The target was a CobW C-terminal domain-containing protein from Paracoccus methylarcula, possibly represented here by a single domain. The binding site comprised a set of β-strands and their adjoining loops, and the binder was a helical miniprotein of 82 residues.

Target sequence: MPVPARGHVPTPAPHGQFASLLLTPDGLVDAEGLAQALAGDPDITRAKGFVPTRTGLALLHVVGHRNSVEAATGDHPVGVVCIGLKGRLDPARLNRAMSDAEAAVRPVS

Starting binder sequence: SSELNKRAETLIRMGIIMLRTGDLSKLIVRDFISELNDMIKEMEEDPSASPKLLSSLKKLRKKFKEVLEEMENNGEDDEDDD

Predicted complex (target, then binder):
């Protein structure tokens, strides 16, 4: 039977390859704009969560370059979890994306 | 103590959102359990840590471990890329 190759050193599995960051809105959010901004961020692998909008709570999903926004039913904690490679998530840039999406909810009628 | 408790509250909210939105991968779940373990250990060593938040973290960790076990029993793959 075949003899295994013994020259390959097992790479120690690094503790955690992914990090998570929570974005918390202070008010109503342009959920589609936020989803598009996060989908365009090269450092985000996934983002998912719930944001308040003018038409109610929305469920946001971002996977790679794709995104979706749909109405959420029921009570859910508000916030968007951004997931990316450890060390790559930029809190300042991501919080600016949320602030921009909040500012885009204008005008009031 | 207020910084430690705020970090715990943030981690708890993140975990609840991850569970509610679903569509998790094994790698993401494993990495989050590792973060929960680190936070729990840090809080157990700090006398100013909130007992209520510590209890919530332990319950959340148990829930994530149950999710991971279900993923392994169902043969789910890690599909974190496009």
């Amino acid at each position: 039977m075949p003899v295994p190759a013994r020259g390959h050193v097992p790479t120690p599995a690094p503790h955690g390859q992914f990090a998570s960051l929570l974005l918390t809105p202070d008010g109503l959010v342009d959920a589609e704009g936020l989803a598009q901004a996060l989908a365009g961020d090269p450092d985000i692998t996934r983002a998912k969560g719930f944001v308040p909008t003018r038409t109610g709570l929305a469920l946001l999903h971002v996977v790679g370059h794709r995104n979706s926004v749909e109405a959420a039913t029921g009570d859910h904690p508000v916030g968007v979890v951004c997931i990316g490679l450890k060390g790559r998530l930029d809190p300042a840039r991501l919080n600016r994306a949320m602030s921009d999406a909040e500012a885009a909810v204008r005008p009031v009628s | 103590s207020s910084e430690l408790n705020k970090r715990a509250e943030t981690l708890i909210r993140m975990g609840i959102i991850m569970l509610r939105t679903g569509d998790l991968s094994k790698l993401i779940v494993r990495d989050f359990i590792s973060e929960l373990n680190d936070m729990i250990k840090e809080m157990e060593e700090d006398p100013s840590a909130s007992p209520k938040l510590l209890s919530s973290l332990k319950k959340l960790r148990k829930k994530f471990k149950e999710v991971l076990e279900e993923m392994e029993n169902n043969g789910e793959d890690d599909e974190d890329d496009d």

The binder's first helix lay across target residues Leu22, Phe50, Pro77 and Val81. The following loop met the target's Arg46 and Lys48, and the second helix reached its Phe18 and Ile83. All structures and outcomes described here came from computational prediction, and none was measured in the laboratory. Each mutant was compared with the template, the best design up to that point.

The first mutant combined D23L and D31S. In the binder's loop, Asp23 had made backbone hydrogen bonds with target Arg46 and Lys48 and a salt bridge with Arg46. In the second helix, Asp31 had touched target Gly16 and Phe18 and hydrogen-bonded to the backbone of Gln17 and Phe18. The mutant ranked higher and became the template. Leu23 rested against Arg46, Lys48, Val81 and Ile83, Ser31 kept the bond to Phe18, and a backbone bond to Lys48 passed from binder Gly22 to Thr21. Covering nonpolar surface plausibly outweighed the lost salt bridge, although neither mutation was tested alone.

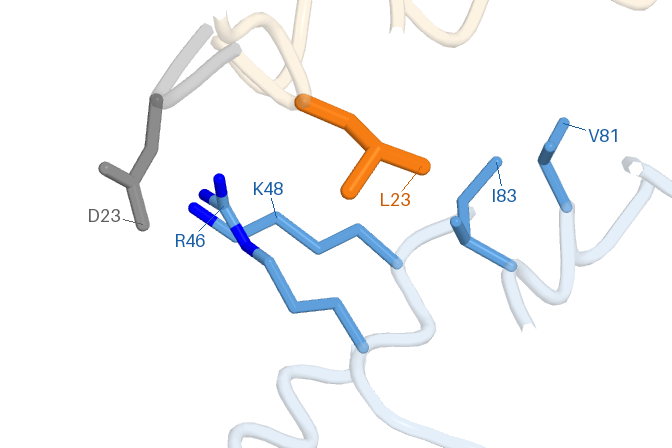
D23L beside target Arg46, Lys48, Val81 and Ile83, with the old binder laid onto the new pose, the old side chain gray, the new one orange and target residues blue. Each close-up shows one of several predicted models, with close polar atoms joined by dashes; the text follows the consensus of the predictions, so the two can differ.

R13T and R20K altered the first helix, where Arg13 had touched target Leu22 and bonded to the Val78 backbone, and Arg20 had touched Phe50 and bonded to His76 and the Asp75 backbone. The ranking was essentially unchanged, and the template was retained. Thr13 kept only the Leu22 contact, while Lys20 preserved arginine's partners and added Pro77, suggesting that another long, basic side chain could serve there.

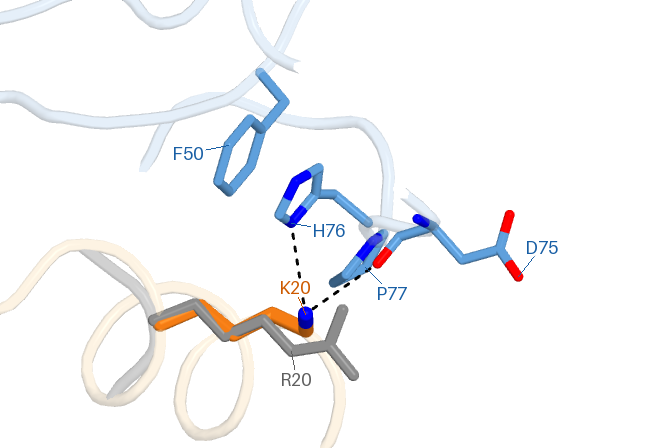
R20K with target Phe50, Asp75, His76 and Pro77.

I17F was paired with G22L. Binder Ile17 had sat against target Pro77, Gly79 and Val81, whereas Gly22 had only grazed Arg46 and Lys48. This mutant ranked far lower. Phe17 additionally reached target Leu22 and Val78, and the new loop leucine found no lasting partner. The binder shifted, losing the contacts of Thr10 and Arg13 with target Leu22 and of Met14 with Val81. The aromatic ring may have been too bulky, though replacing the flexible glycine could also have contributed.

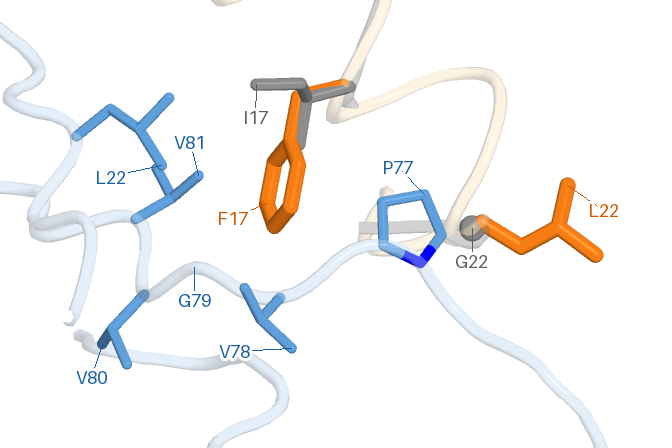
I17F and G22L, with the old binder laid onto the new pose, near target Leu22, Pro77, Val78, Gly79 and Val81.

R20G removed the binder side chain that had engaged target Phe50, Asp75 and His76. The mutation was expected to hurt binding. Gly20 made no persistent contact, so Phe50 probably lost some cover, and glycine's flexibility may also have weakened the helix.

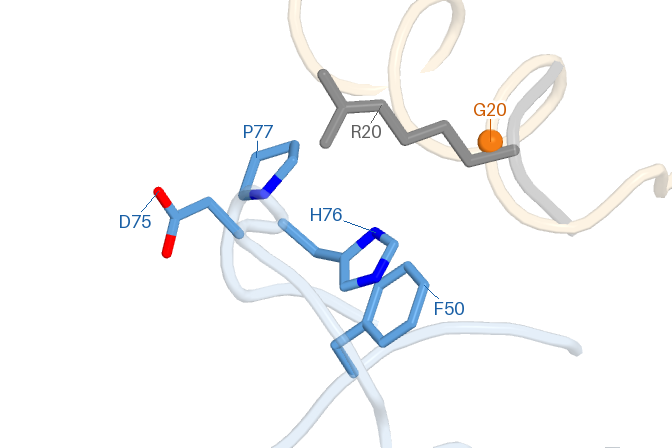
R20G with target Phe50, Asp75, His76 and Pro77.

In the second helix, L27V shortened a residue that had leaned on target Phe18. The mutant ranked level with the template. Val27 still reached the ring, while binder Ile28 lost it and Asp81 gained a salt bridge with target Arg46. Leucine's full length appeared unnecessary.

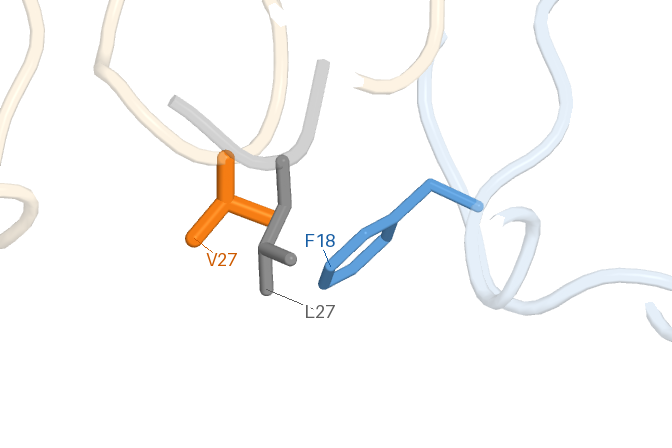
L27V beside target Phe18.

R13Q replaced the binder arginine that had met target Leu22 and the Val78 backbone. No appreciable change in binding was predicted. Gln13 reproduced both interactions, implying that they did not require a positive charge.

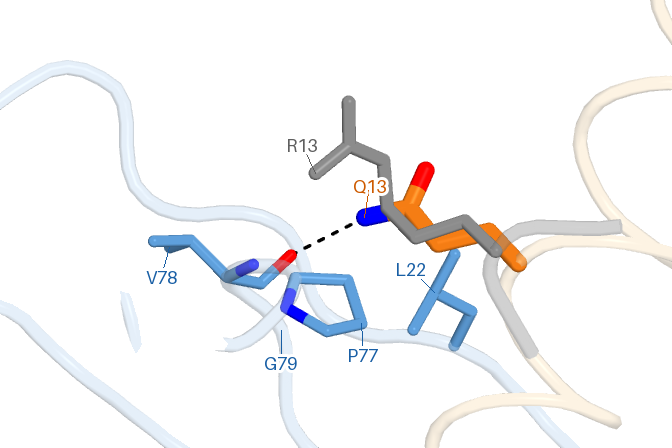
R13Q with target Leu22, Pro77, Val78 and Gly79.

L24Q changed a loop residue that had only brushed target Arg46. The mutant ranked lower. Gln24 was similarly peripheral, but binder Leu23 lost contact with Arg46 and Val81, and Thr21 lost its backbone bond to Lys48. A nonpolar residue at position 24 may therefore have helped hold the loop in shape for its neighbours.

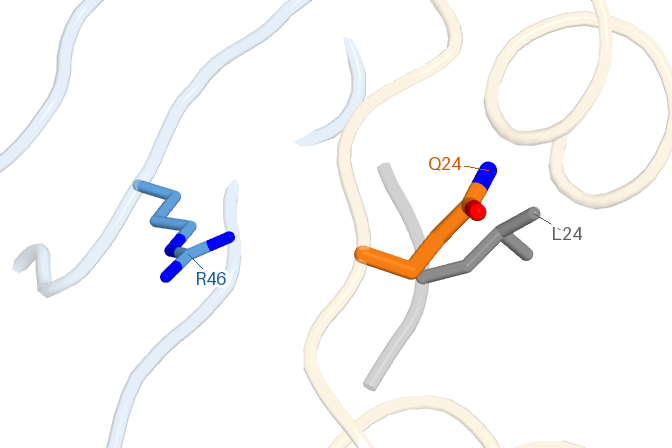
L24Q beside target Arg46.

With R13K, lysine took over the binder position adjoining target Leu22 and Val78. The ranking hardly moved. Lys13 kept the arginine's interactions and added Pro77, and binder Thr21 reached target Leu59, but these additions apparently counted for little.

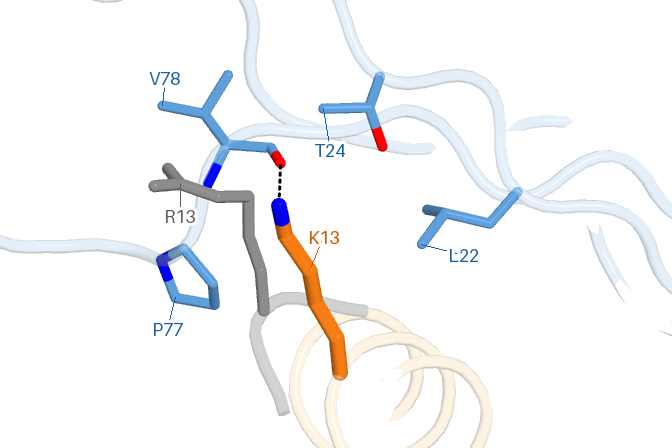
R13K with target Leu22, Thr24, Pro77 and Val78.

L27G eliminated the binder side chain that had rested on target Phe18. The mutation was expected to help, and this mutant became the new template. Gly27 scarcely reached the ring, so the contacts did not explain the gain. Glycine may have eased crowding or allowed a backbone geometry unavailable to leucine and valine.

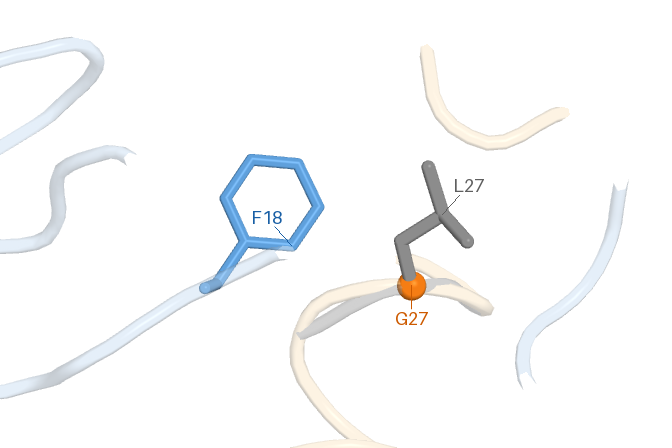
L27G beside target Phe18, with the old binder laid onto the new pose.

T10I made a first-helix residue lying against target Leu22 more hydrophobic. It brought no clear change in rank. Ile10 touched the same leucine, suggesting that either β-branched side chain was adequate.

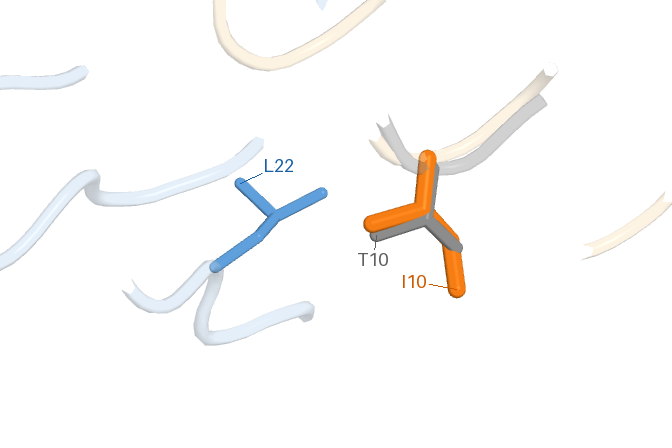
T10I beside target Leu22.

G22E and F32H were introduced together. Binder Gly22 had been in marginal contact with target Lys48, as had Phe32 with target Ser20. The pair ranked alongside the template. Glu22 only skimmed Arg46 and Lys48, His32 had no stable partner, and binder Glu35 lost a hydrogen bond to Ser20. Both positions seemed peripheral, and the loop evidently did not require glycine at position 22.

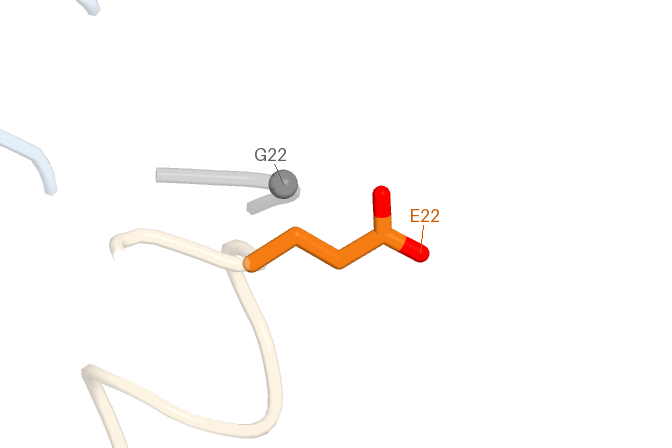
G22E, with no target residue close enough to be drawn.

S34E lengthened a second-helix residue that had made no consistent contact with the target. The predicted effect was negligible. Glu34 reached target His15 and bonded to the Gly16 backbone, but such interactions at the rim may offer little over those with water.

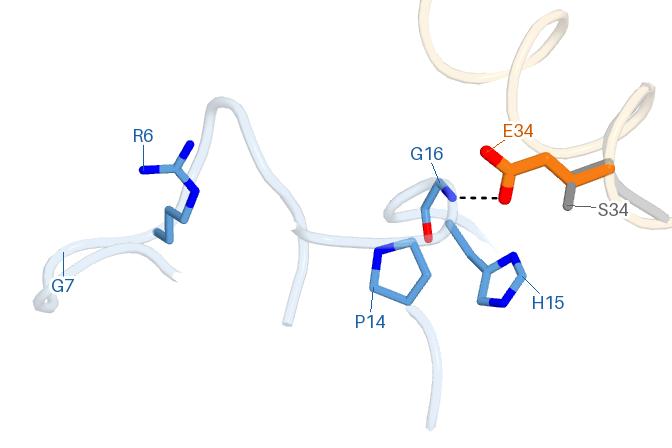
S34E with target Arg6, Gly7, Pro14, His15 and Gly16.

One helical turn further on, D38E extended another binder residue without a regular target partner. The mutant ranked neither higher nor lower. Glu38 kept the negative charge and just grazed target His15, probably too lightly to matter.

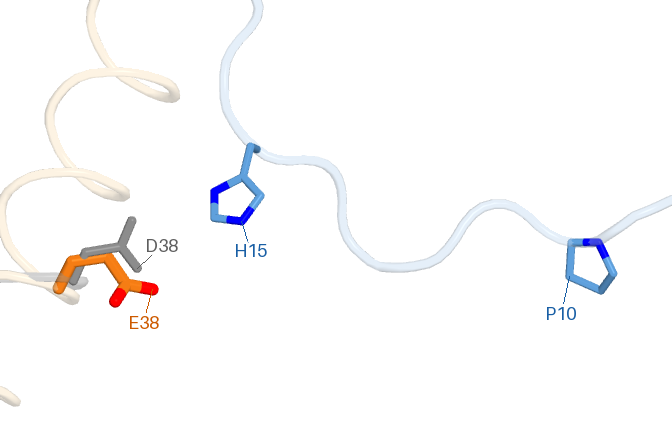
D38E with target Pro10 and His15.

K65E reversed a charge in the binder's third helix, where Lys65 had formed no lasting target contact. Predicted binding stayed much the same. Glu65 was equally unengaged, consistent with a position outside the interface.

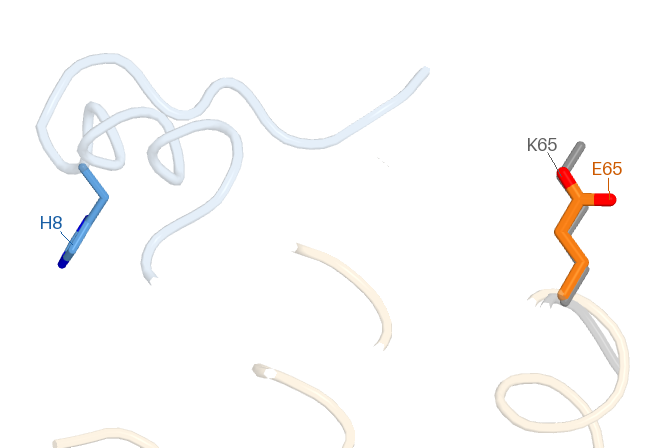
K65E with target His8.

F32Y added a hydroxyl to the binder ring that had brushed target Ser20. The result was comparable to the template. Like histidine before it, Tyr32 made no sustained contact, which again suggested a minor role for this position.

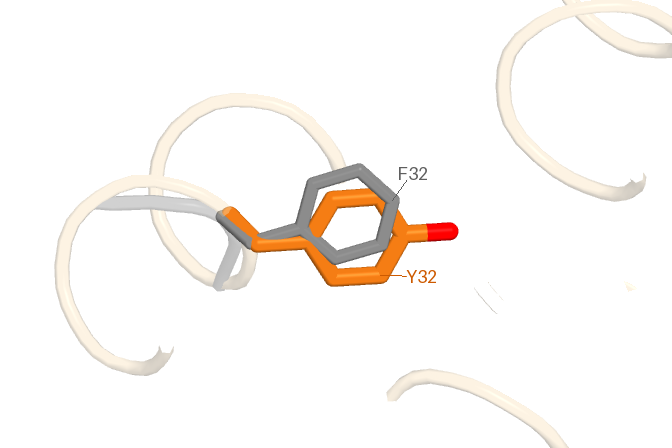
F32Y, with the old binder laid onto the new pose and no target residue close enough to be drawn.

S31H enlarged the binder serine that had touched target Phe18 and bonded to its backbone. This was expected neither to help nor to hurt. His31 kept those interactions, reached target Ala19 and bonded to Ser20, while binder Glu35 lost its own bond to Ser20. The exchange may simply have balanced out.

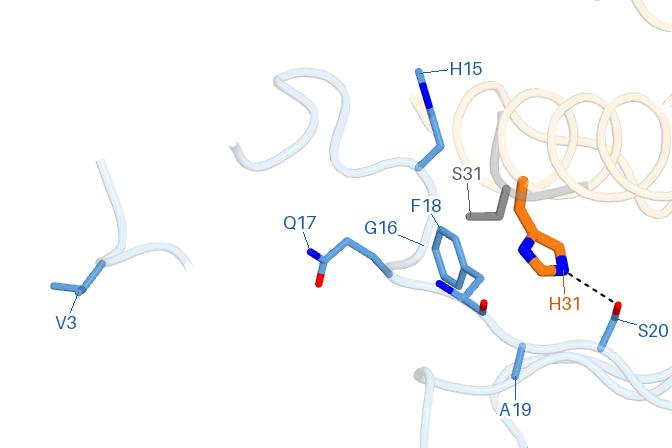
S31H with target residues including Gln17, Phe18, Ala19 and Ser20.

R20A was combined with L24I. Binder Arg20 had engaged target Phe50, Asp75 and His76, and Leu24 had lain at the fringe of Arg46. The mutant held roughly the template's rank. Ala20 lost the hydrogen bonds but still touched Phe50, and Ile24 remained marginal. Unless the two mutations offset each other, the earlier cost of glycine at position 20 probably reflected lost Phe50 contact or helix stability more than lost hydrogen bonds.

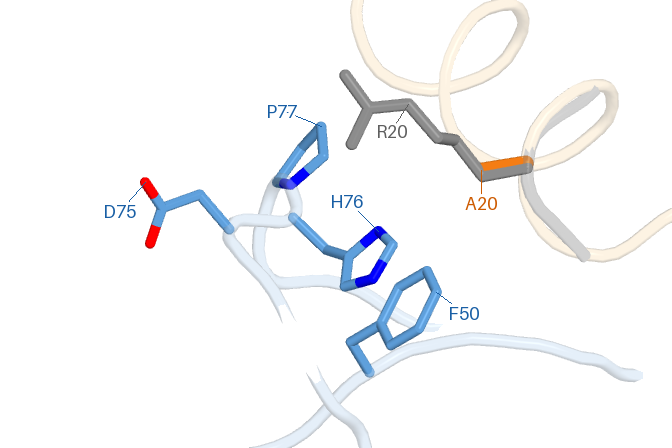
R20A with target Phe50, Asp75, His76 and Pro77.

L23I and S25D both fell in the binder's loop. Leu23 had contacted target Arg46, Lys48, Val81 and Ile83, while Ser25 had only just reached Arg46. Together they were expected to hurt. Ile23 gained Ala47 but lost Val81, Asp25 formed a salt bridge with Arg46, and binder Glu35 lost its bond to target Ser20. Isoleucine's branching may have fitted the patch less well, although the aspartate could equally have been responsible.

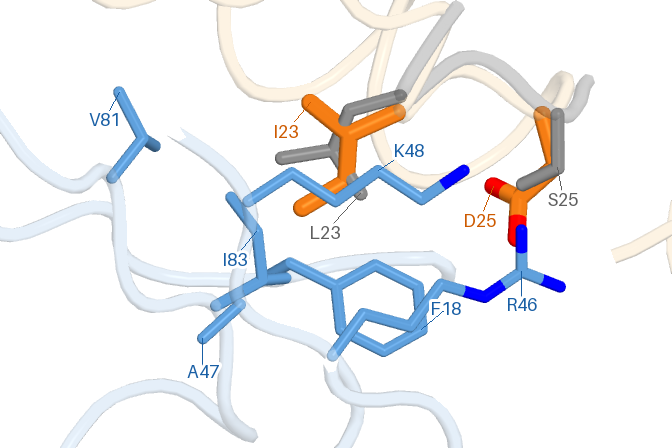
L23I and S25D with target Phe18, Arg46, Ala47, Lys48, Val81 and Ile83.

T21E placed a charge at the end of the first helix, where Thr21 had lain against target Lys48 and Phe50 and made a backbone bond to Lys48. The mutant ranked much lower. Glu21 retained these contacts and added a salt bridge with Lys48, but binder Ile16 lost Pro77, Arg20 moved from Phe50 to Pro77, and Glu35 lost its bond to target Ser20. Stripping water from a carboxylate beside an aromatic ring, and displacing its neighbours, probably cost more than the salt bridge returned.

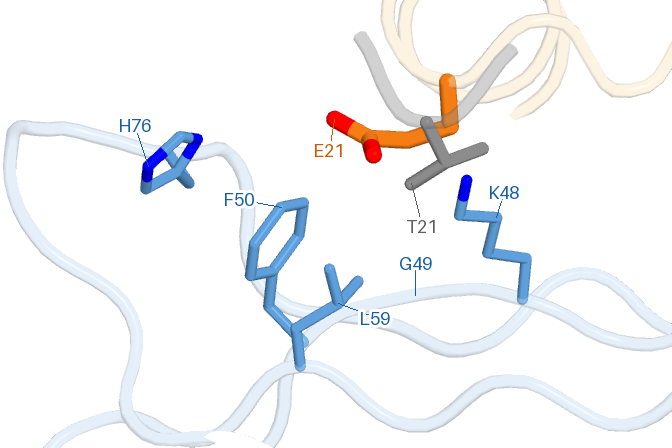
T21E with target Lys48, Gly49, Phe50, Leu59 and His76.

The best design overall carried D23L, L27G and D31S. It ranked higher than the starting binder, and its interface was predicted with confidence.

Final binder sequence: SSELNKRAETLIRMGIIMLRTGLLSKGIVRSFISELNDMIKEMEEDPSASPKLLSSLKKLRKKFKEVLEEMENNGEDDEDDD

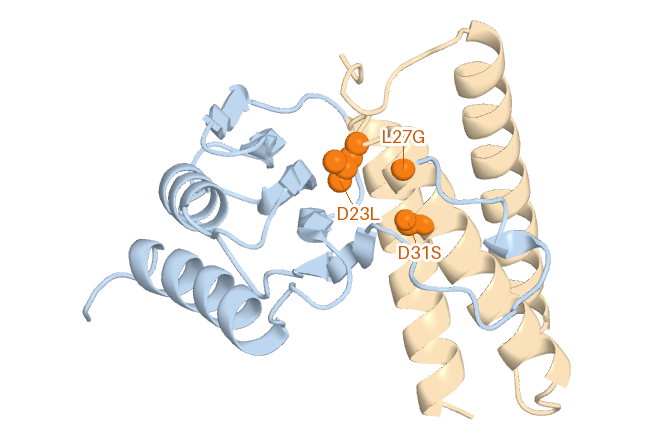
The final complex, with the target pale blue, the binder pale orange and the side chains that differ from the start shown as orange spheres.

Taken together, the predictions favored close nonpolar coverage of the target's strands. Binder Met14, Ile17 and Met18 gathered around target Val81, with Ile16 against Pro77 and Ile28 against Phe18 and Ile83, although of these only Ile17 was varied. The preferred loop had leucine at position 23, spanning target Arg46, Lys48, Val81 and Ile83, and an aliphatic residue at 24. Small, uncharged threonine suited position 21, and position 20 appeared to need a side chain that reached Phe50, even one as short as alanine. Glycine was favored at 27, and serine or histidine at 31 maintained the bond to the Phe18 backbone. Binder positions 10, 13, 32, 34, 38 and 65 tolerated the substitutions tried.

The predictions disfavored glycine at binder position 20, glutamate at 21 and glutamine at 24, as well as the pairs I17F with G22L and L23I with S25D. In particular, acidic residues introduced at positions 21 and 25 formed salt bridges with target Lys48 and Arg46, yet both appeared in lower-ranked mutants. Preserving the nonpolar fit around these basic residues seemed to matter more to predicted binding than pairing their charges.